Mutating a minibinder against an Amphimedon queenslandica death domain-containing protein

Target sequence: MATNPEELKRAFDRELNITDFRLVWEKAGVLAGRWDSIGILLGISYKKLYEIESETKTARGCLQKVFDCWLSRNYDYKSHGVPTLRMLCNSIKSNSGGADLALAIEIAKEYAINLTSSGKATTSPVDTSSK

Starting binder: SFSDADLIAYFAEELDEELDRAAADPDLSEEALRSLRGFLDSFVEVTKDVPEFADTVRRLQRRFDRIAAAYDAR

Predicted starting complex, target first:
Amino acid sequence: MATNPEELKRAFDRELNITDFRLVWEKAGVLAGRWDSIGILLGISYKKLYEIESETKTARGCLQKVFDCWLSRNYDYKSHGVPTLRMLCNSIKSNSGGADLALAIEIAKEYAINLTSSGKATTSPVDTSSK
Amino acid sequence: SFSDADLIAYFAEELDEELDRAAADPDLSEEALRSLRGFLDSFVEVTKDVPEFADTVRRLQRRFDRIAAAYDAR
């Protein structure tokens, strides 16, 4: 489709909130093993990360709580910025151990689709085309 | 909706902006340099089979190499 750099930039800068938890979790939950580094990059305090770790038995549960804190703005968002797709992508693409930009691109692609036209579901994959 | 090329171009701009900040930072940390290398390496990996970005990759690599050389000369 035709590209518009301004439209893409708006999509990456759109504010997120707790109603976005499901989409964020569906795409980024595979990164559970990196929950603490993601939390740091999202701006969650070390004290809060310690609390999460002490009350939570699994890495997946920890990452869920990190995203809950983030999307609920239960962190210093005035210093780190409000939740955006840009922040999420930055938290997962920048790591010293590997290249997660491919995953960040997949998350951004899926999320941008849901932001712009998520209501247009194709219900019949085998319809004979009358077009 | 957005193509893969649109998203790659977006992250190329993000990488250029991070390179700008690093080039302007007299107190650039080793951690920041390492993070920037990781981002660049990821960009190279996602573009390895996308020839329309080959020139972009070479340009970004040269920019990083200049920053790394300046860092090493400190």
């Amino acid at each position: 489709m035709a590209t518009n750099p301004e439209e893409l930039k708006r999509a990456f800068d759109r504010e997120l909130n707790i109603t976005d938890f499901r989409l964020v979790w569906e795409k980024a939950g595979v990164l559970a093993g990196r929950w603490d580094s993601i939390g740091i990059l999202l701006g969650i305090s070390y004290k809060k990360l310690y609390e999460i770790e002490s009350e939570t038995k699994t890495a997946r549960g920890c990452l869920q709580k990190v995203f809950d804190c983030w999307l609920s703005r239960n962190y210093d968002y005035k210093s780190h910025g409000v939740p955006t797709l840009r922040m999420l992508c930055n938290s997962i693409k920048s790591n010293s151990g590997g290249a997660d930009l491919a995953l960040a691109i997949e998350i951004a692609k899926e999320y941008a689709i849901n932001l712009t036209s998520s209501g247009k579901a194709t219900t019949s994959p085998v319809d004979t085309s009358s077009k | 909706s957005f193509s893969d090329a649109d998203l790659i171009a977006y992250f190329a701009e993000e990488l250029d902006e991070e390179l700008d900040r690093a080039a302007a930072d007299p107190d650039l940390s080793e951690e920041a340099l390492r993070s920037l290398r990781g981002f660049l390496d990821s960009f190279v990996e996602v573009t390895k089979d996308v020839p329309e970005f080959a020139d972009t990759v070479r340009r970004l690599q040269r920019r990083f190499d200049r920053i790394a050389a300046a860092y090493d000369a400190r």

All structures and outcomes here are computed predictions, with no binding measured.

1. Q: What do the binder mutations Leu7→Ile and Arg74→Gln do to the starting design, our first baseline? A: Predicted affinity holds steady. In helix 1, Ile7 keeps leucine's contacts with target Ile105, Ala108 and Lys109 but loses Leu8 and Phe12. Position 74, at the binder's end, makes no lasting contact either way. Neither mutation is kept.

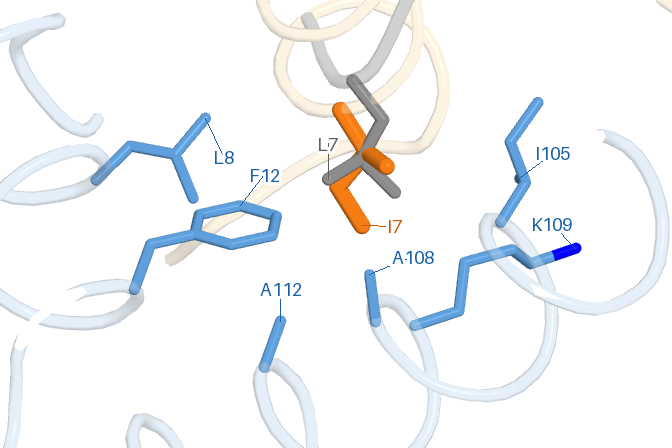
Leu7→Ile near target Ile105, Ala108 and Lys109, with the old side chain gray, the new one orange and target residues blue. Dashes in these pictures mark polar contacts in a single prediction; the text follows the consensus of the predictions, so the two can differ.

2. Q: How does the design with Phe2→Ser, Asp6→Thr and Phe43→Leu fare? A: Predicted affinity falls, and the baseline stays. Phe2, in the opening loop, lies against target Glu7, Leu8, Ala11 and Ala112; Asp6 in helix 1 meets target Thr3, and Phe43 in helix 2 meets target Leu101. Losing aromatic bulk may cost packing, but the mutant cannot be placed reliably, so its contacts are unknown.

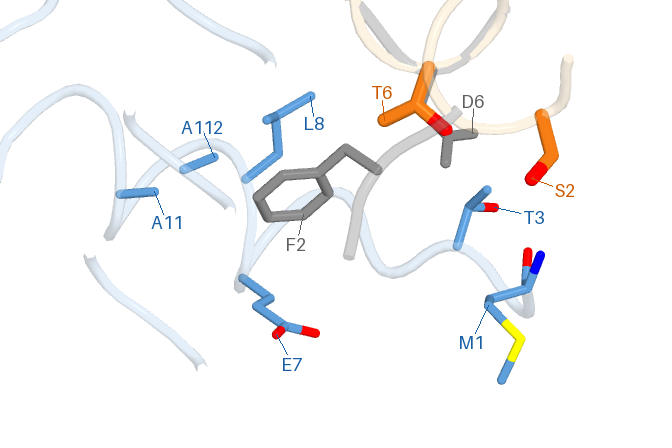
Phe2→Ser and Asp6→Thr, overlaid on the baseline pose, near target Thr3, Glu7, Leu8 and Ala112.

3. Q: What follows from Tyr10→Val with Ala32→Asp? A: Affinity is predicted to fall, leaving the baseline in place. Tyr10 in helix 1 rests on target Leu8 and Phe12 and hydrogen-bonds to Arg86, a bond valine's side chain cannot make. Ala32 in helix 2 has no lasting target contact. With the new pose uncertain, either mutation could be responsible.

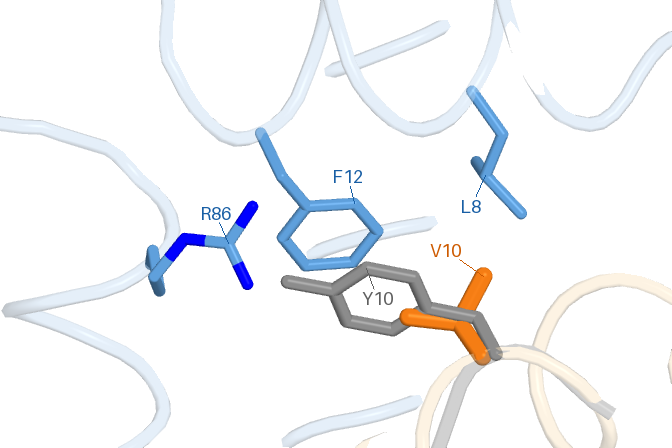
Tyr10→Val, overlaid on the baseline pose, beside target Leu8, Phe12 and Arg86.

4. Q: And Ser3→Tyr with Phe11→Tyr? A: Predicted affinity falls sharply, so both are dropped. Ser3 in the opening loop makes no lasting contact, whereas Phe11 in helix 1 nestles among target Phe12, Cys89, Lys93, Leu101 and Ile105. A hydroxyl may suit this largely nonpolar pocket poorly, though no dependable pose emerges to show it.

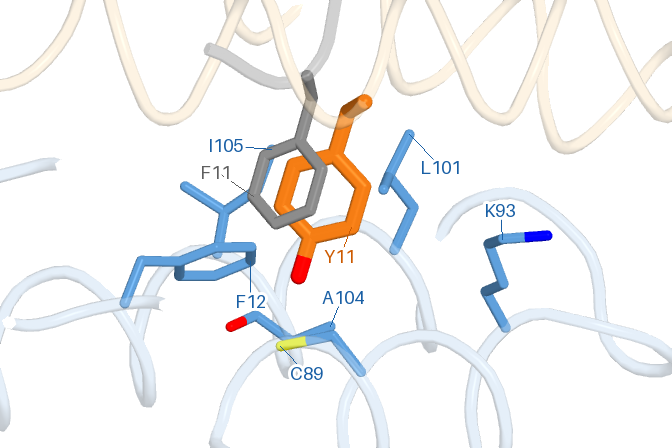
Phe11→Tyr among target Phe12, Cys89, Leu101 and Ile105.

5. Q: What happens with Glu14→Leu and Ser35→Arg? A: The model predicts a fall in affinity, and the baseline stands. Leucine cannot keep the salt bridge from Glu14, in helix 1, to target Arg86. Ser35 in helix 2 only grazes target Ser94. The lost charge pairing is a plausible cause, but the mutant's placement is unclear.

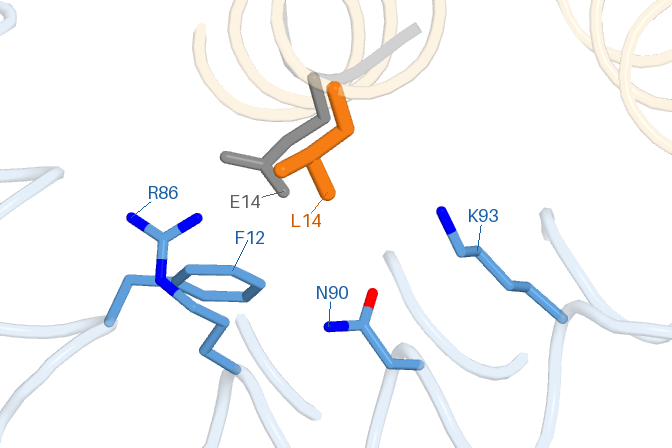
Glu14→Leu near target Arg86, Asn90 and Lys93.

6. Q: How do Asp6→Ser and Phe11→Leu compare with the baseline? A: They bring a large fall in predicted affinity and are discarded. No trustworthy pose results. Serine shortens the side chain beside target Thr3, while leucine, though hydrophobic, may fill the pocket less fully than Phe11's flat ring.

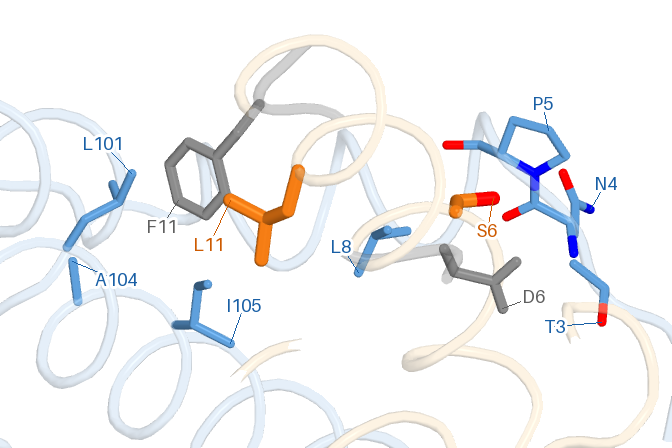
Phe11→Leu and Asp6→Ser with target Thr3, Leu8, Leu101 and Ile105.

7. Q: What about Asp6→Pro with Glu18→Gln? A: Predicted affinity falls, and neither is kept. Glutamine removes the charge behind the salt bridge from Glu18, in helix 1, to target Lys93, and proline constrains the backbone near target Thr3. Either might matter, as the pose is unresolved.

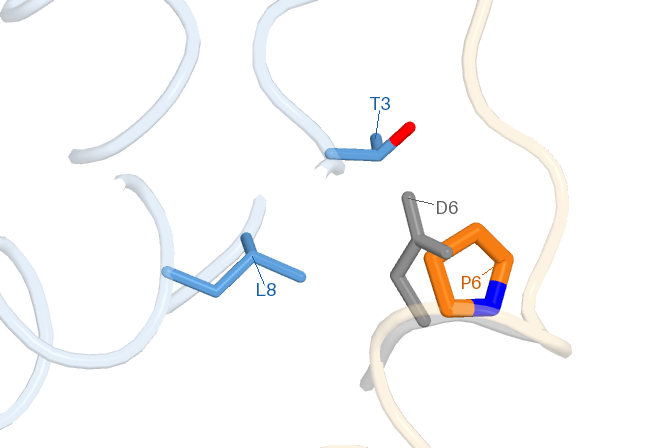
Asp6→Pro near target Thr3 and Leu8.

8. Q: Where do Leu7→Glu and Tyr10→Val lead? A: To a steep fall in predicted affinity, with no reliable pose and no new baseline. Design 3 shares Val10 and loses less, suggesting that Glu7 adds a penalty by bringing charge to the nonpolar patch around target Ile105 and Ala108.

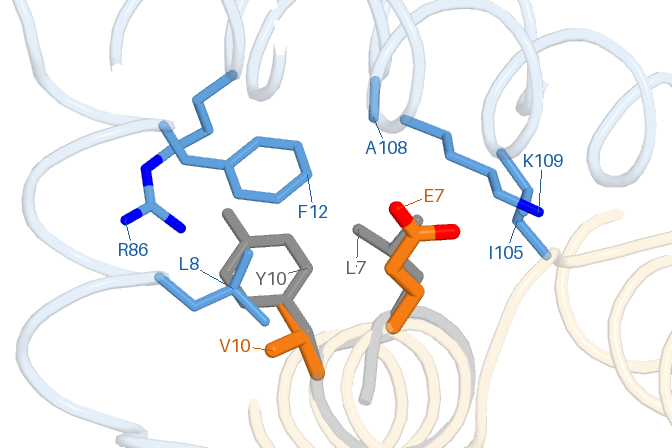
Leu7→Glu and Tyr10→Val, overlaid on the baseline pose, near target Leu8, Phe12, Arg86 and Ile105.

9. Q: What do Tyr10→Arg, Glu18→Leu and Ser42→Asp do together? A: Computed affinity falls a long way, and all are dropped. Arg10 could repel target Arg86, Leu18 cannot pair with target Lys93, and Asp42 in helix 2 puts charge where serine meets target Leu101. These remain inferences, since the binder's position is uncertain.

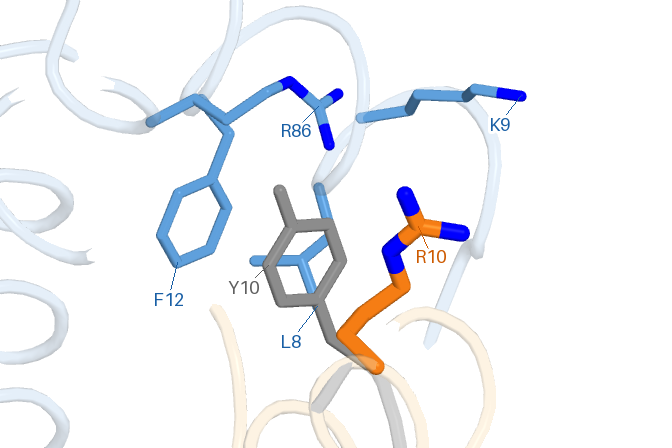
Tyr10→Arg, overlaid on the baseline pose, near target Lys9, Phe12 and Arg86.

10. Q: What is the effect of Ser3→Gly with Asp6→Ser? A: Predicted affinity is essentially unchanged, and so is the baseline. Gly3 now brushes target Met1, Ser6 only skims target Ala2, Thr3 and Leu8, and binder Phe2 loses target Glu7. That Ser6 is tolerated here points to Leu11 as the likelier problem in design 6.

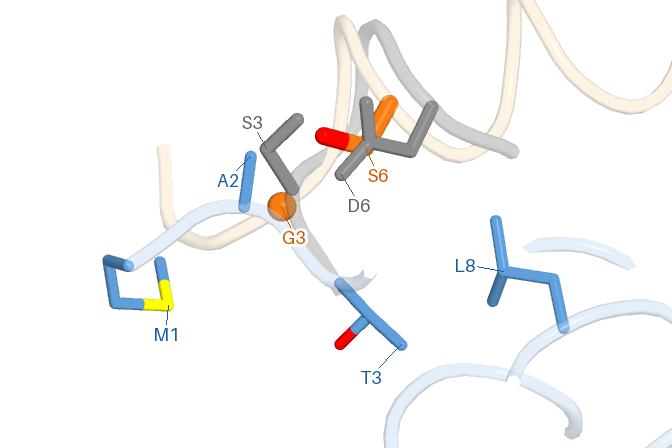
Asp6→Ser and Ser3→Gly beside target Met1, Ala2, Thr3 and Leu8.

11. Q: How does Leu7→Ile fare alongside Phe39→Leu? A: Predicted affinity rises, making this the new baseline. In helix 2, Leu39 keeps target Lys93 and trades Leu101 for Gly98. Ile7 retains only target Ala108 and Lys109, and binder Val46 loses Leu101. However, binder Phe11 gains target Ala104 and Ala108, and binder Glu14 gains a salt bridge to Lys93. Given design 1, the smaller Leu39 may be what lets Phe11 settle in, although it is never tested alone.

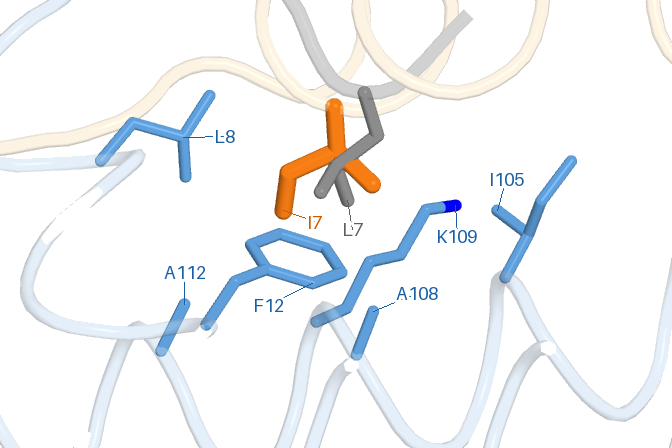
Leu7→Ile near target Ile105, Ala108 and Lys109.

12. Q: What comes of Asp4→Arg, Tyr10→Val and Val44→Gly? A: Predicted affinity rises sharply, and all are carried forward. Position 4 in helix 1 switches its salt bridge from target Lys109 to Glu106. Val10 gives up target Arg86 and lies against Leu8 and Phe12. Binder Ile7 and Ile8 gain target Ile105, while binder Glu14 loses its bridge to Lys93. Position 44 in helix 2 has no lasting contact before or after. No single mutation can take the credit, but Val10, also present in designs 3 and 8, is evidently acceptable in this setting.

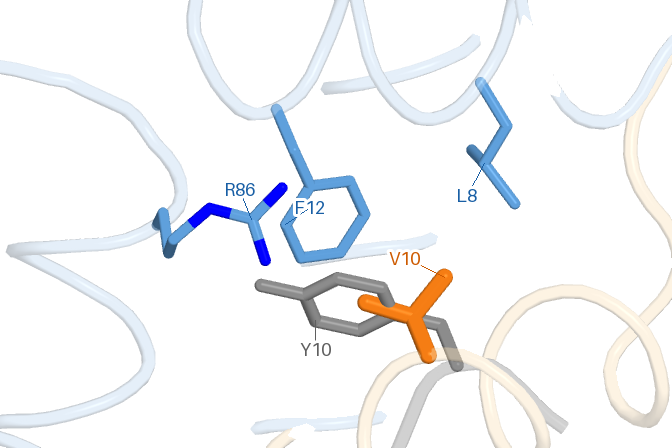
Tyr10→Val beside target Leu8, Phe12 and Arg86.

13. Q: What do Ser1→Ala, Ser35→Leu and Leu39→Ala do? A: They cause a large fall in predicted affinity and are set aside. Ser1, at the binder's tip, and Ser35 merely graze target Thr3 and Gly97, respectively. Alanine may be too short to replace Leu39 against target Lys93, though no firm pose is available.

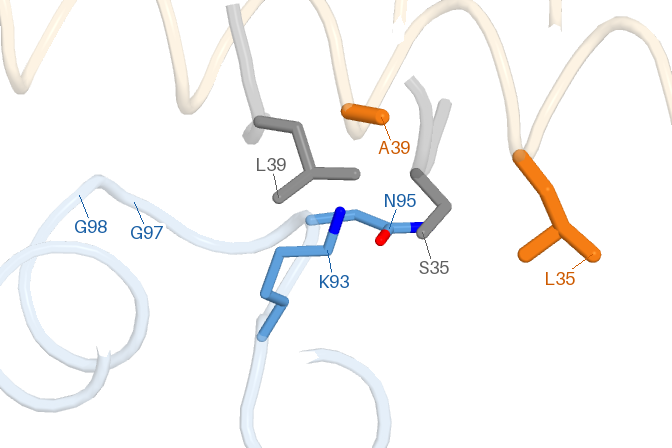
Leu39→Ala and Ser35→Leu near target Lys93, Gly97 and Gly98.

14. Q: And Phe11→His with Leu39→Ile? A: Affinity is predicted to fall steeply, so the baseline holds. Histidine brings a smaller, polar ring to Phe11's hydrophobic pocket, and isoleucine changes the shape facing target Lys93. The pose is indeterminate, but designs 4 and 6 also cast suspicion on replacing Phe11.

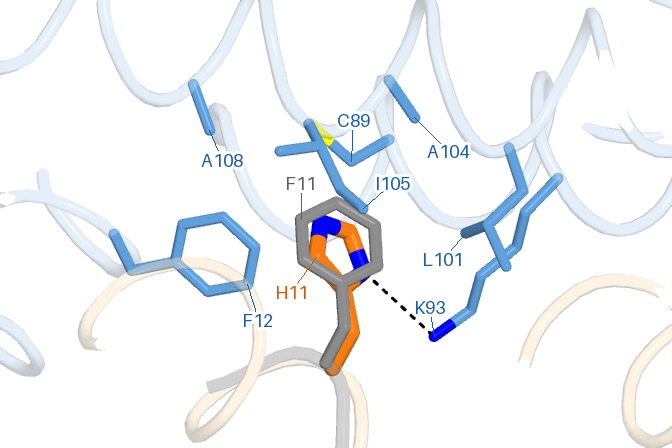
Phe11→His among target Phe12, Cys89, Leu101, Ile105 and Ala108.

15. Q: How does the design with Asp6→Ser, Ser35→Leu and Leu39→Gln do? A: Its predicted affinity falls markedly, and it is not kept. Ser6 loses a light touch on target Thr3 but still skims Leu8, and Leu35 loses touch with target Gly97. Gln39 only brushes target Lys93, while binder Phe11 loses Lys93 and Ala108. Leu39 may therefore support Phe11's fit, although Leu35, shared with design 13, could also be at fault.

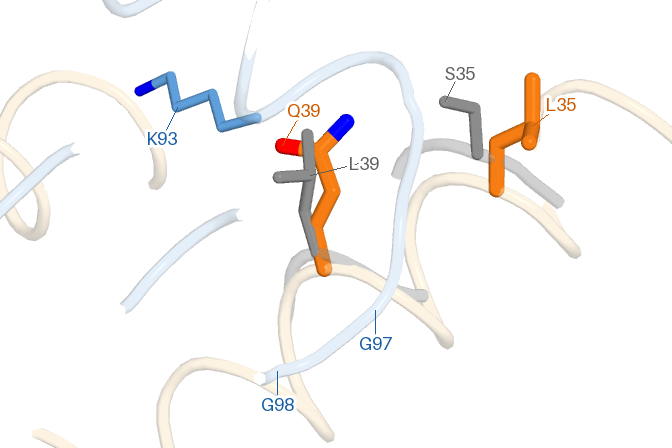
Leu39→Gln and Ser35→Leu near target Lys93, Gly97 and Gly98.

16. Q: What results from Arg4→Tyr with Asp6→Gln? A: Predicted affinity rises, and both join the baseline. Tyr4 replaces the salt bridge to target Glu106 with a hydrogen bond and lies against Ile105, Glu106 and Lys109. Gln6 hydrogen-bonds to the backbone of target Thr3, which aspartate only grazes, and binder Phe2 gains a backbone hydrogen bond to target Lys109. Both mutations plausibly contribute.

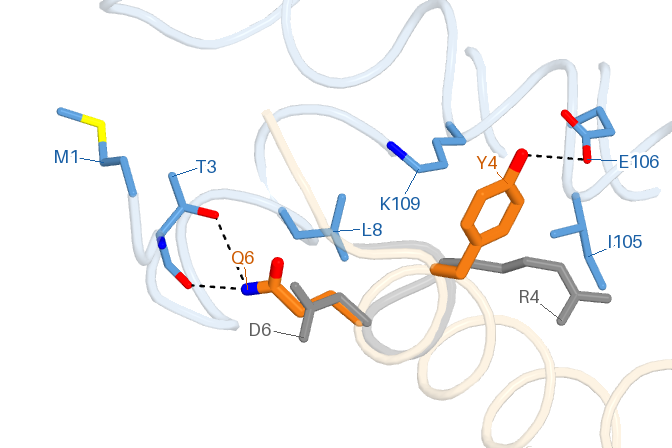
Arg4→Tyr and Asp6→Gln with target Thr3, Ile105, Glu106 and Lys109.

Design 16 is the best overall, with a confidently modelled interface and predicted affinity far above the start. It carries Asp4→Tyr, Asp6→Gln, Leu7→Ile, Tyr10→Val, Phe39→Leu and Val44→Gly.

Final binder: SFSYAQIIAVFAEELDEELDRAAADPDLSEEALRSLRGLLDSFGEVTKDVPEFADTVRRLQRRFDRIAAAYDAR

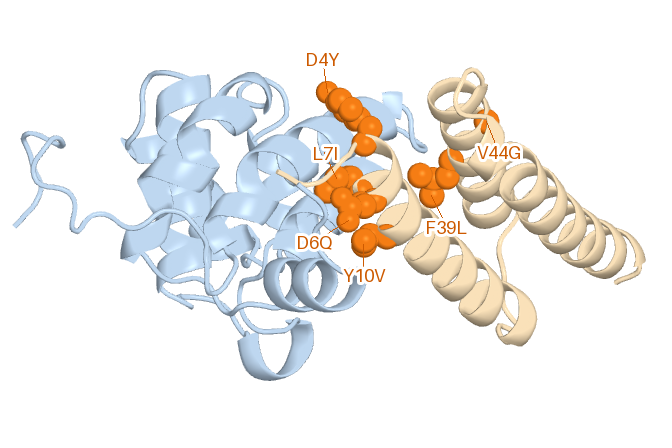
The final complex, with the target pale blue, the binder pale orange and side chains that differ from the start as orange spheres.

For this target, the predictions favor a hydrophobic center built on binder Phe11, set among target Cys89, Leu101, Ala104, Ile105 and Ala108. Around it, they favor nonpolar binder side chains: Phe2, Ile7 and Val10 by target Leu8, Leu39 on target Lys93, and Phe43 and Val46 along target Leu101 to Ile105. At the rim, the favored design pairs binder Glu14 and Glu18 with target Arg86 and Lys93, while binder Tyr4 and Gln6 hydrogen-bond to target Glu106 and the Thr3 backbone.

Because mutations come in groups, the warnings are tentative. The predictions argue against replacing Phe11, putting charge at positions 7, 10 or 42, neutralizing Glu14 or Glu18, and exchanging Leu39 for a tiny or polar residue.